Researcher: The starting design is an antibody Fv: VH: EVQLVESGAEVKKPGSSVKVSCKASGDNFRRLALSWVRQAPGQGLEWMGGIYAGDGGTNYAQKFQGRVTITADESTSTAYMELSSLRSEDTAVYYCARISLPKHGGEAKSDALAVWGQGTTVTVSS VL: QSALTQPASVSGSLGQSVTISCTGSSSYIGDDQRVSWYQQHPGKAPNLMIYDKKRLDGVSNRFSGSKSGNTASLTISGLQAEDEADYYCSSGGEGLYIVFGGGTKLTVL

Its target is a DUF1877 family protein from Actinokineospora: MELSYFRAPGDAAVLRGLADLATFPDFDGVDAKWVGVDAALDRLVALASGVAEHVIEERQVWPATAEPDGPVSAGDPWMTGPFVSEWDVRTRDALAGVSDEDLPSVAAAWMRGEELDGPADAGVWQRWVAALVGVARAARDSGESLYCSIA

Modelled complex:
Amino acid sequence: MELSYFRAPGDAAVLRGLADLATFPDFDGVDAKWVGVDAALDRLVALASGVAEHVIEERQVWPATAEPDGPVSAGDPWMTGPFVSEWDVRTRDALAGVSDEDLPSVAAAWMRGEELDGPADAGVWQRWVAALVGVARAARDSGESLYCSIA
Amino acid sequence: EVQLVESGAEVKKPGSSVKVSCKASGDNFRRLALSWVRQAPGQGLEWMGGIYAGDGGTNYAQKFQGRVTITADESTSTAYMELSSLRSEDTAVYYCARISLPKHGGEAKSDALAVWGQGTTVTVSS
Amino acid sequence: QSALTQPASVSGSLGQSVTISCTGSSSYIGDDQRVSWYQQHPGKAPNLMIYDKKRLDGVSNRFSGSKSGNTASLTISGLQAEDEADYYCSSGGEGLYIVFGGGTKLTVL
């Protein structure tokens, strides 16, 4: 299972990427190949904005249909994925607002949390956080949104 | 709809290796998660491992760890399973299948094998 | 031993109902786990019939899935000769992992 976090100008661009059979690596973003607790990104955003708690608000972009109640086709998007959501603008701006001077301390505090299940190398985590913050900054500066995909 | 077509039957000697292919069509290959399942004569289904075709990430069943290698070639839309150090008990039909990854509580989880290849018979004998 | 336990065989008469069980720990069968059922005729690949209690398109409404506690059940009503096959349950784990039950041979009398 692969999680990707990327910026795009809007749903139309994301959906064109699906229609053109392009992958989400073609957008500016970061990948996570870890298995961790669901709350880890909420905690990262809370650390980034200096608040006790944050809940990332997601709006599902794909599949665009409701989950089926009855018989389902093997090819139904709810069977096959991918699943794509847009993150709320407050989450984008909290990440984008982390200064270069604060990045190491935000990453170190995040690594100390018990929510993470990944490499022990502190440098890997710090580079990943810096990359995500960079994507968020680019999205804010260009009026774009952050998107999350699960494939 | 995705279709999976596997390579033809193989006859192998003990100690050798076999590499079975699974060609996918009908969807974006990079979006597929594929699994390998084998079935020895008269026996049940045995999950061997799987691959995310888009990034090449794999998981292997503990029983096959160290003997199985699953790969994907985007340029040909084909996944491969290689099983080494073959023994007579490796005689089986080897299936590739598409893994369904529906979203659960903000994560996708493996739930089902929705589409299956026709199977590749591998016979290991002296 | 399989993490999912099925009876080795079940039988039923034409027109009757039969239920095949699949039992495991709560990590495989619990409330948050989805269980699937496959039908396999001799010489054929398995065919997904039930996904989390939902039938796939084209599967007769004689087939139904249910789950209670750590047991999932496949019920086949109005048994027909062509229902004679092997049936497998499965549950998903983290990442790409899939666990199968040992399989149940259904004989139609």

How does it sit?

Modeller: Binder residues are marked HC (heavy chain) or LC (light chain); unmarked residues are the target's. Numbering is sequential along each chain. CDR-H3 lies against M79, T80 and F83, CDR-L2 pairs backbones with V72, and CDR-H1 rests on L21. All structures and outcomes here are computed, not measured.

Researcher: HC R31 touches L21 and hydrogen-bonds to the L18 backbone. Does R to K at position 31 strengthen binding?

Modeller: No, predicted binding stays roughly level. Lysine keeps L21 but loses the hydrogen bond, which seems dispensable.

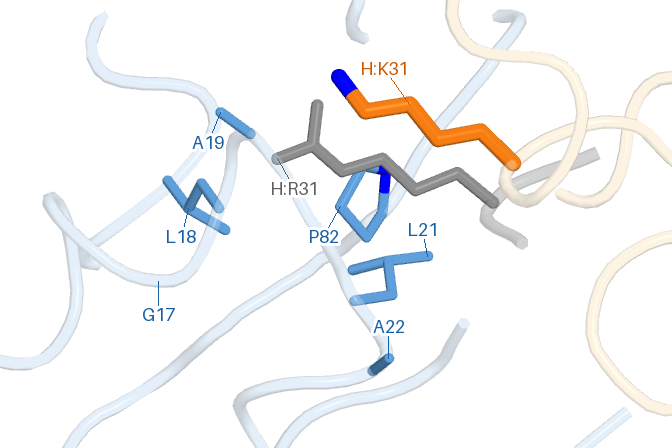
R to K at HC position 31 near L18 and L21, with the old side chain gray, the new orange and target residues blue. In every panel, a dashed line is a polar contact in that particular model; the discussion ignores those that don't recur across predictions.

Researcher: HC S100 hydrogen-bonds to the M79 backbone, and LC L56 touches V72. How would you classify S to N at HC position 100 with L to G at LC position 56?

Modeller: Affinity-reducing, in the prediction. No reliable pose emerges, and this step cannot separate the two mutations.

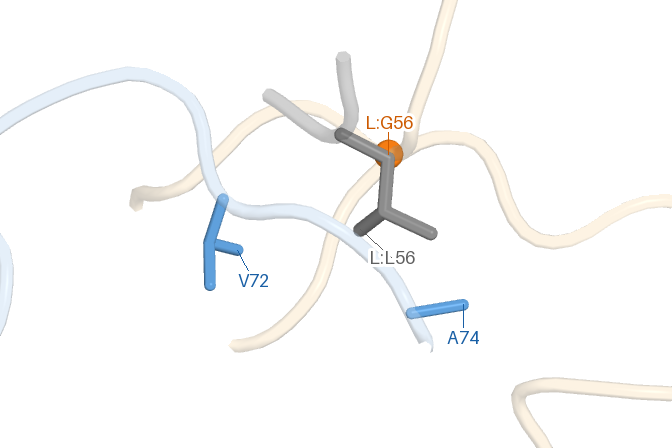
L to G at LC position 56, overlaid on the earlier pose, near V72 and A74.

Researcher: HC K103 salt-bridges E58 and touches F83 and I150. Would K to F there, with L to N at LC position 56 beside V72, bind less well?

Modeller: Yes, it is predicted to. The pose is uncertain; losing either the charge or the leucine's packing could be responsible.

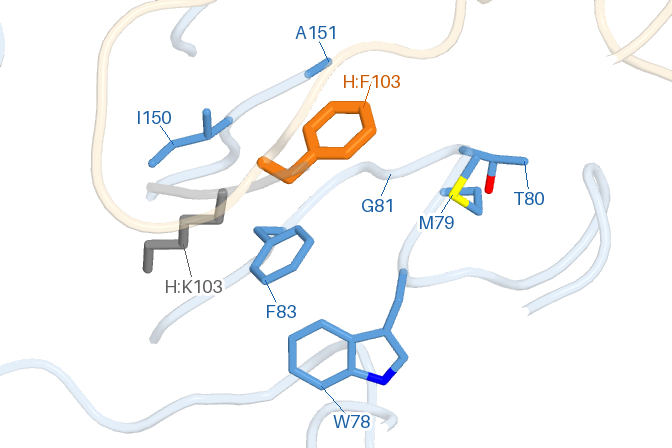
K to F at HC position 103, near F83 and I150.

Researcher: HC G57, in CDR-H2, has no steady contact. Tell me if G to D there compromises binding.

Modeller: It doesn't; predicted binding strengthens, making this the current lead. Aspartate forms a salt bridge with K33, so charge pairing probably explains the gain.

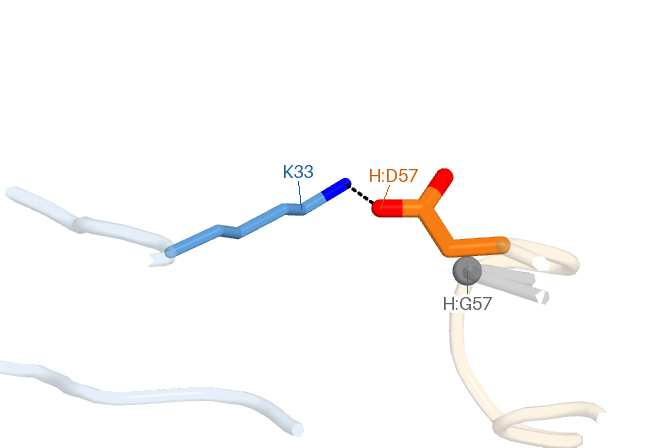
G to D at HC position 57, near K33.

Researcher: Does L to G alone at LC position 56, against V72, strengthen the hold?

Modeller: No, predicted binding gets far weaker, with no dependable pose. Glycine removes hydrophobic packing and may loosen the loop that pairs with V72.

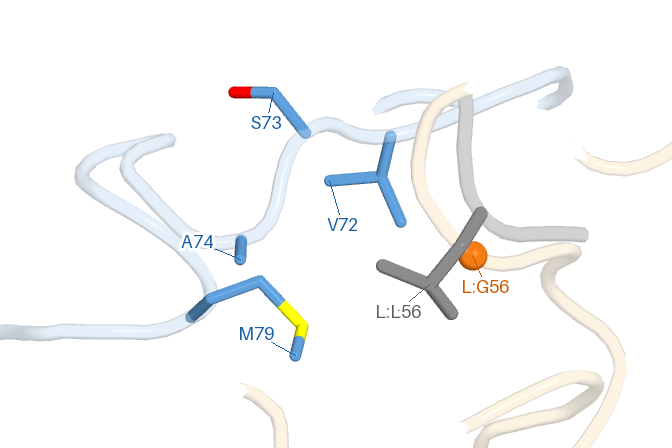
L to G at LC position 56, overlaid on the earlier pose, near V72 and M79.

Researcher: HC R98, in CDR-H3, rests against T80. Classify R to N there.

Modeller: Affinity-reducing, as modelled. Asparagine makes no steady contact, probably being too short, and HC R31 loses its bond to L18.

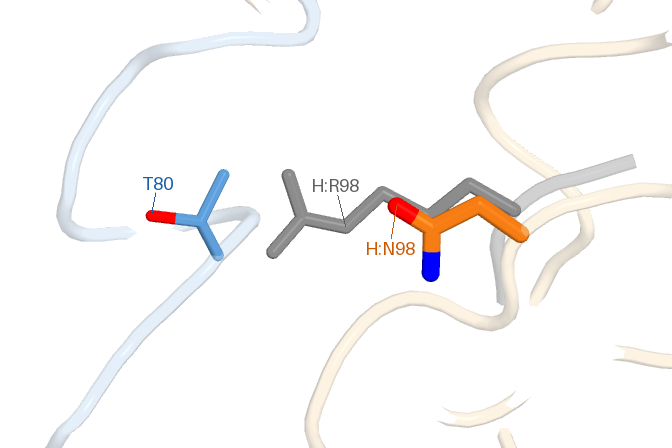
R to N at HC position 98, near T80.

Researcher: In CDR-H3, HC G106 grazes D38 and HC A114 touches A74. Would G to R at position 106 with A to I at position 114 bind less well?

Modeller: No, it is predicted to bind better, and both join the current lead. Arginine salt-bridges D42 and lies against I56 and E58, while isoleucine meets M79. Either charge pairing or hydrophobic packing could account for the gain.

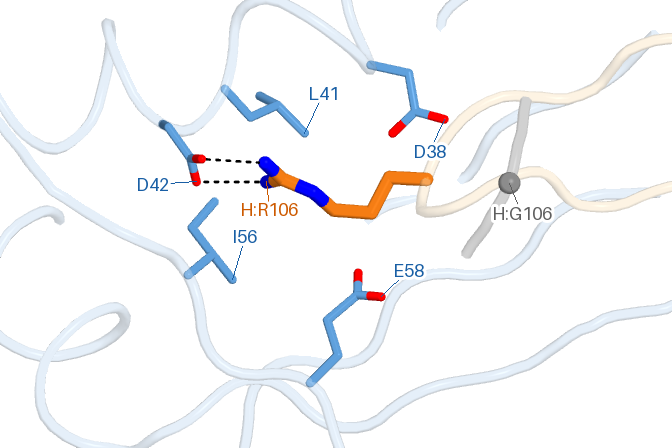
G to R at HC position 106, with the old binder overlaid on the new pose, near D42 and E58.

Researcher: Tell me if L to M at LC position 56, on V72, compromises binding.

Modeller: No, predicted binding is intact, and the current lead stays. Methionine keeps V72 and adds A74 and M79, suggesting leucine already supplies enough hydrophobic bulk.

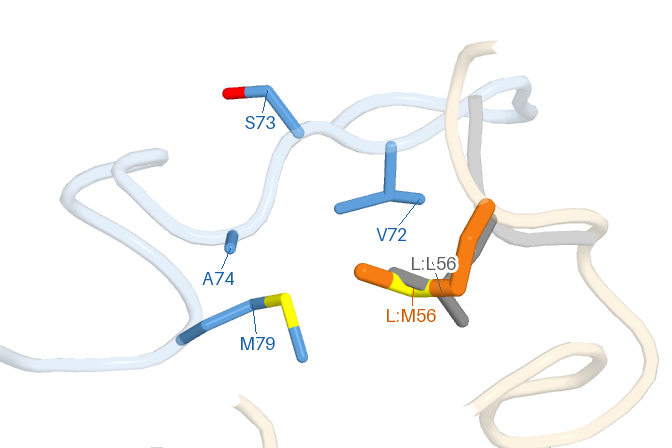
L to M at LC position 56, near V72, A74 and M79.

Researcher: HC A108, in CDR-H3, only brushes M1 and I150. Does A to M there strengthen binding?

Modeller: No, computed binding hardly moves. Methionine nestles against M1, F83, I150 and A151, but losses elsewhere, including HC K103's contact with I150, may offset that.

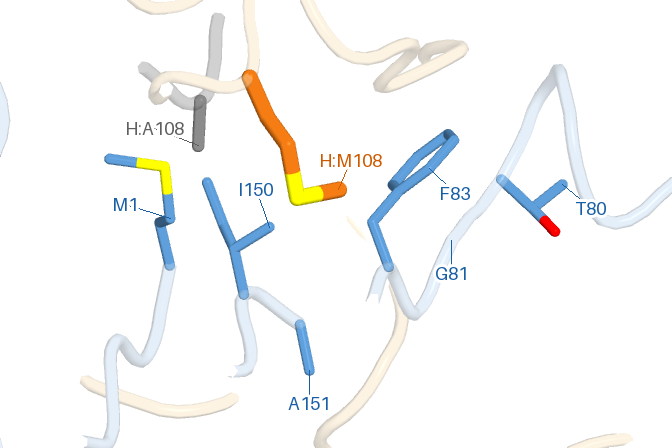
A to M at HC position 108, near M1, F83 and I150.

Researcher: HC R106 pairs with D42, and LC L56 touches V72. Classify R to G at HC position 106 with L to M at LC position 56.

Modeller: Neutral, by prediction, so neither is kept. The salt bridge goes, while methionine again reaches A74 and M79. Perhaps methionine compensates, or arginine contributes little in this setting.

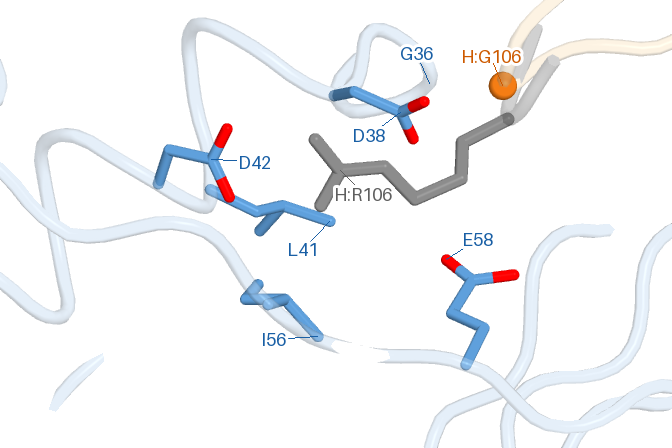
R to G at HC position 106, near D38 and D42.

Researcher: HC P102, in CDR-H3, skims M79 and F83. Would P to T there bind less well?

Modeller: No, it is predicted to bind far better and becomes the current lead. Threonine sits against M79, and neighbouring HC L101 gains backbone hydrogen bonds with T80 and G81, although HC K103 loses its bridge to E58. Removing proline's rigid ring probably frees the backbone to pair with the target.

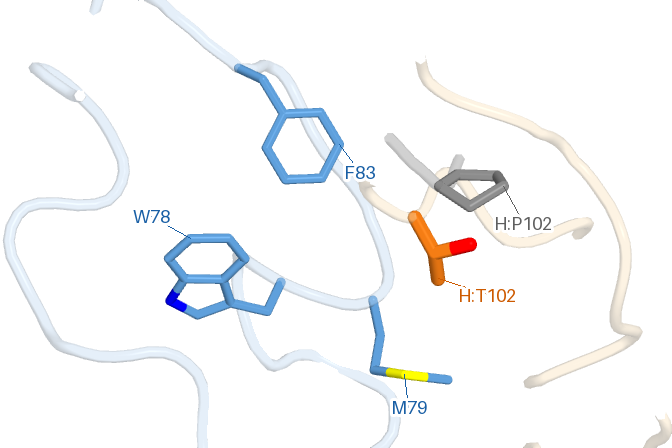
P to T at HC position 102, near M79 and F83.

Researcher: LC D57 pairs backbones with V72 and touches S73. Tell me if D to S there compromises binding.

Modeller: No, modelled binding is about the same. Serine bonds to the S73 backbone and keeps the V72 pairing, which seemingly needs no aspartate.

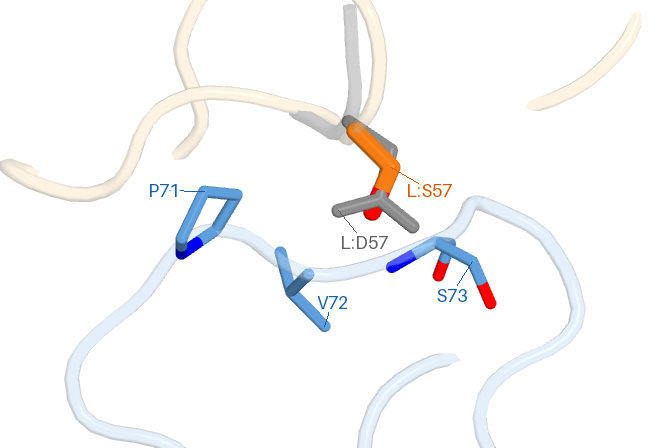
D to S at LC position 57, near V72 and S73.

Researcher: HC D55 salt-bridges K33 but sits near the like-charged E2, and HC R106 now bridges D42 and E58. Does D to N at position 55 with R to Y at position 106 strengthen binding?

Modeller: No, predicted binding weakens. Asparagine hardly reaches K33, while tyrosine hydrogen-bonds to D42 and the I56 backbone. Lost charge pairing at either site could be the cause.

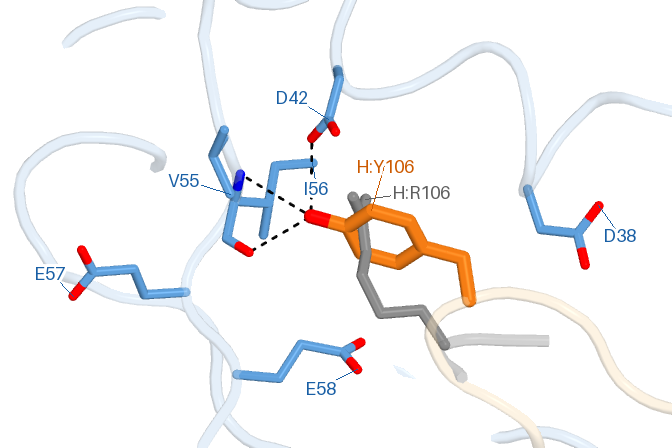
R to Y at HC position 106, near D42, I56 and E58.

Researcher: Classify R to G alone at HC position 106, the partner of D42 and E58.

Modeller: Affinity-reducing, as computed. Glycine merely grazes D38. Arginine may matter more than in the earlier glycine step because it now bridges both acids, though that step also carried LC M56.

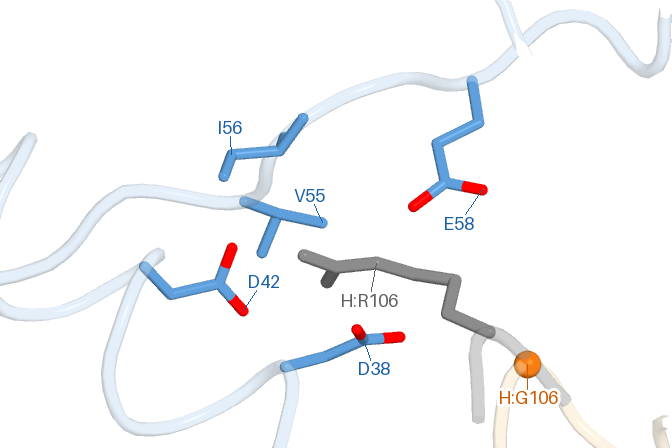
R to G at HC position 106, near D38, D42 and E58.

Researcher: HC R31 still contacts L18 and L21. Would R to H there bind less well?

Modeller: No, it is expected to bind about as well. Histidine only brushes L21, again suggesting these contacts contribute little.

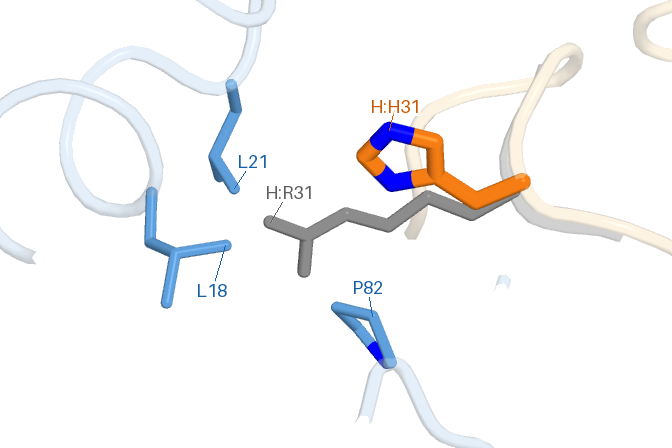
R to H at HC position 31, near L18 and L21.

Researcher: Which design ranks best overall?

Modeller: The current lead: VH: EVQLVESGAEVKKPGSSVKVSCKASGDNFRRLALSWVRQAPGQGLEWMGGIYAGDGDTNYAQKFQGRVTITADESTSTAYMELSSLRSEDTAVYYCARISLTKHGREAKSDALIVWGQGTTVTVSS VL: QSALTQPASVSGSLGQSVTISCTGSSSYIGDDQRVSWYQQHPGKAPNLMIYDKKRLDGVSNRFSGSKSGNTASLTISGLQAEDEADYYCSSGGEGLYIVFGGGTKLTVL

It carries four HC mutations: G to D at position 57, P to T at 102, G to R at 106 and A to I at 114. It is predicted to bind far better than the start, with a confidently modelled interface.

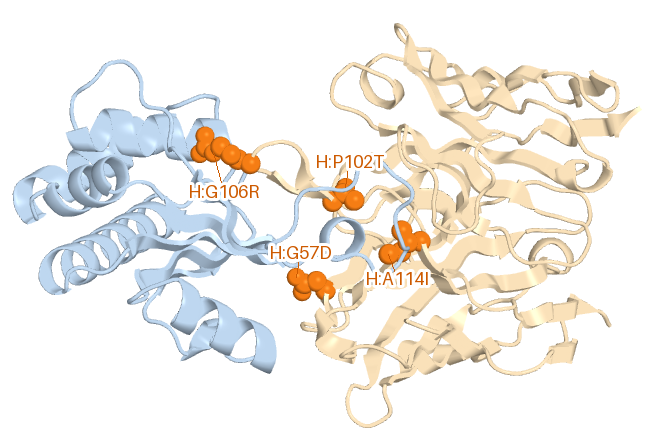
The whole final complex, with the target pale blue, the binder pale orange and side chains that differ from the start as orange spheres.

Researcher: What does this target want from a binder?

Modeller: The predictions favor a CDR-H3 backbone paired with M79 through G81, with threonine rather than proline at HC 102. They favor complementary charges: aspartate at HC 57 for K33 and, in the final loop, arginine at HC 106 for D42 and E58. They also favor keeping HC R98 against T80, and leucine or methionine at LC 56 against V72. HC I114 is retained, but its own contribution is unresolved.

HC 31 and LC 57 appear tolerant, and extra bulk at HC 108 brings no predicted gain. The predictions argue most strongly against glycine at LC 56, and also against asparagine at HC 98. Replacing HC D55, HC S100 or HC K103 warrants caution, though that evidence comes only from paired mutations.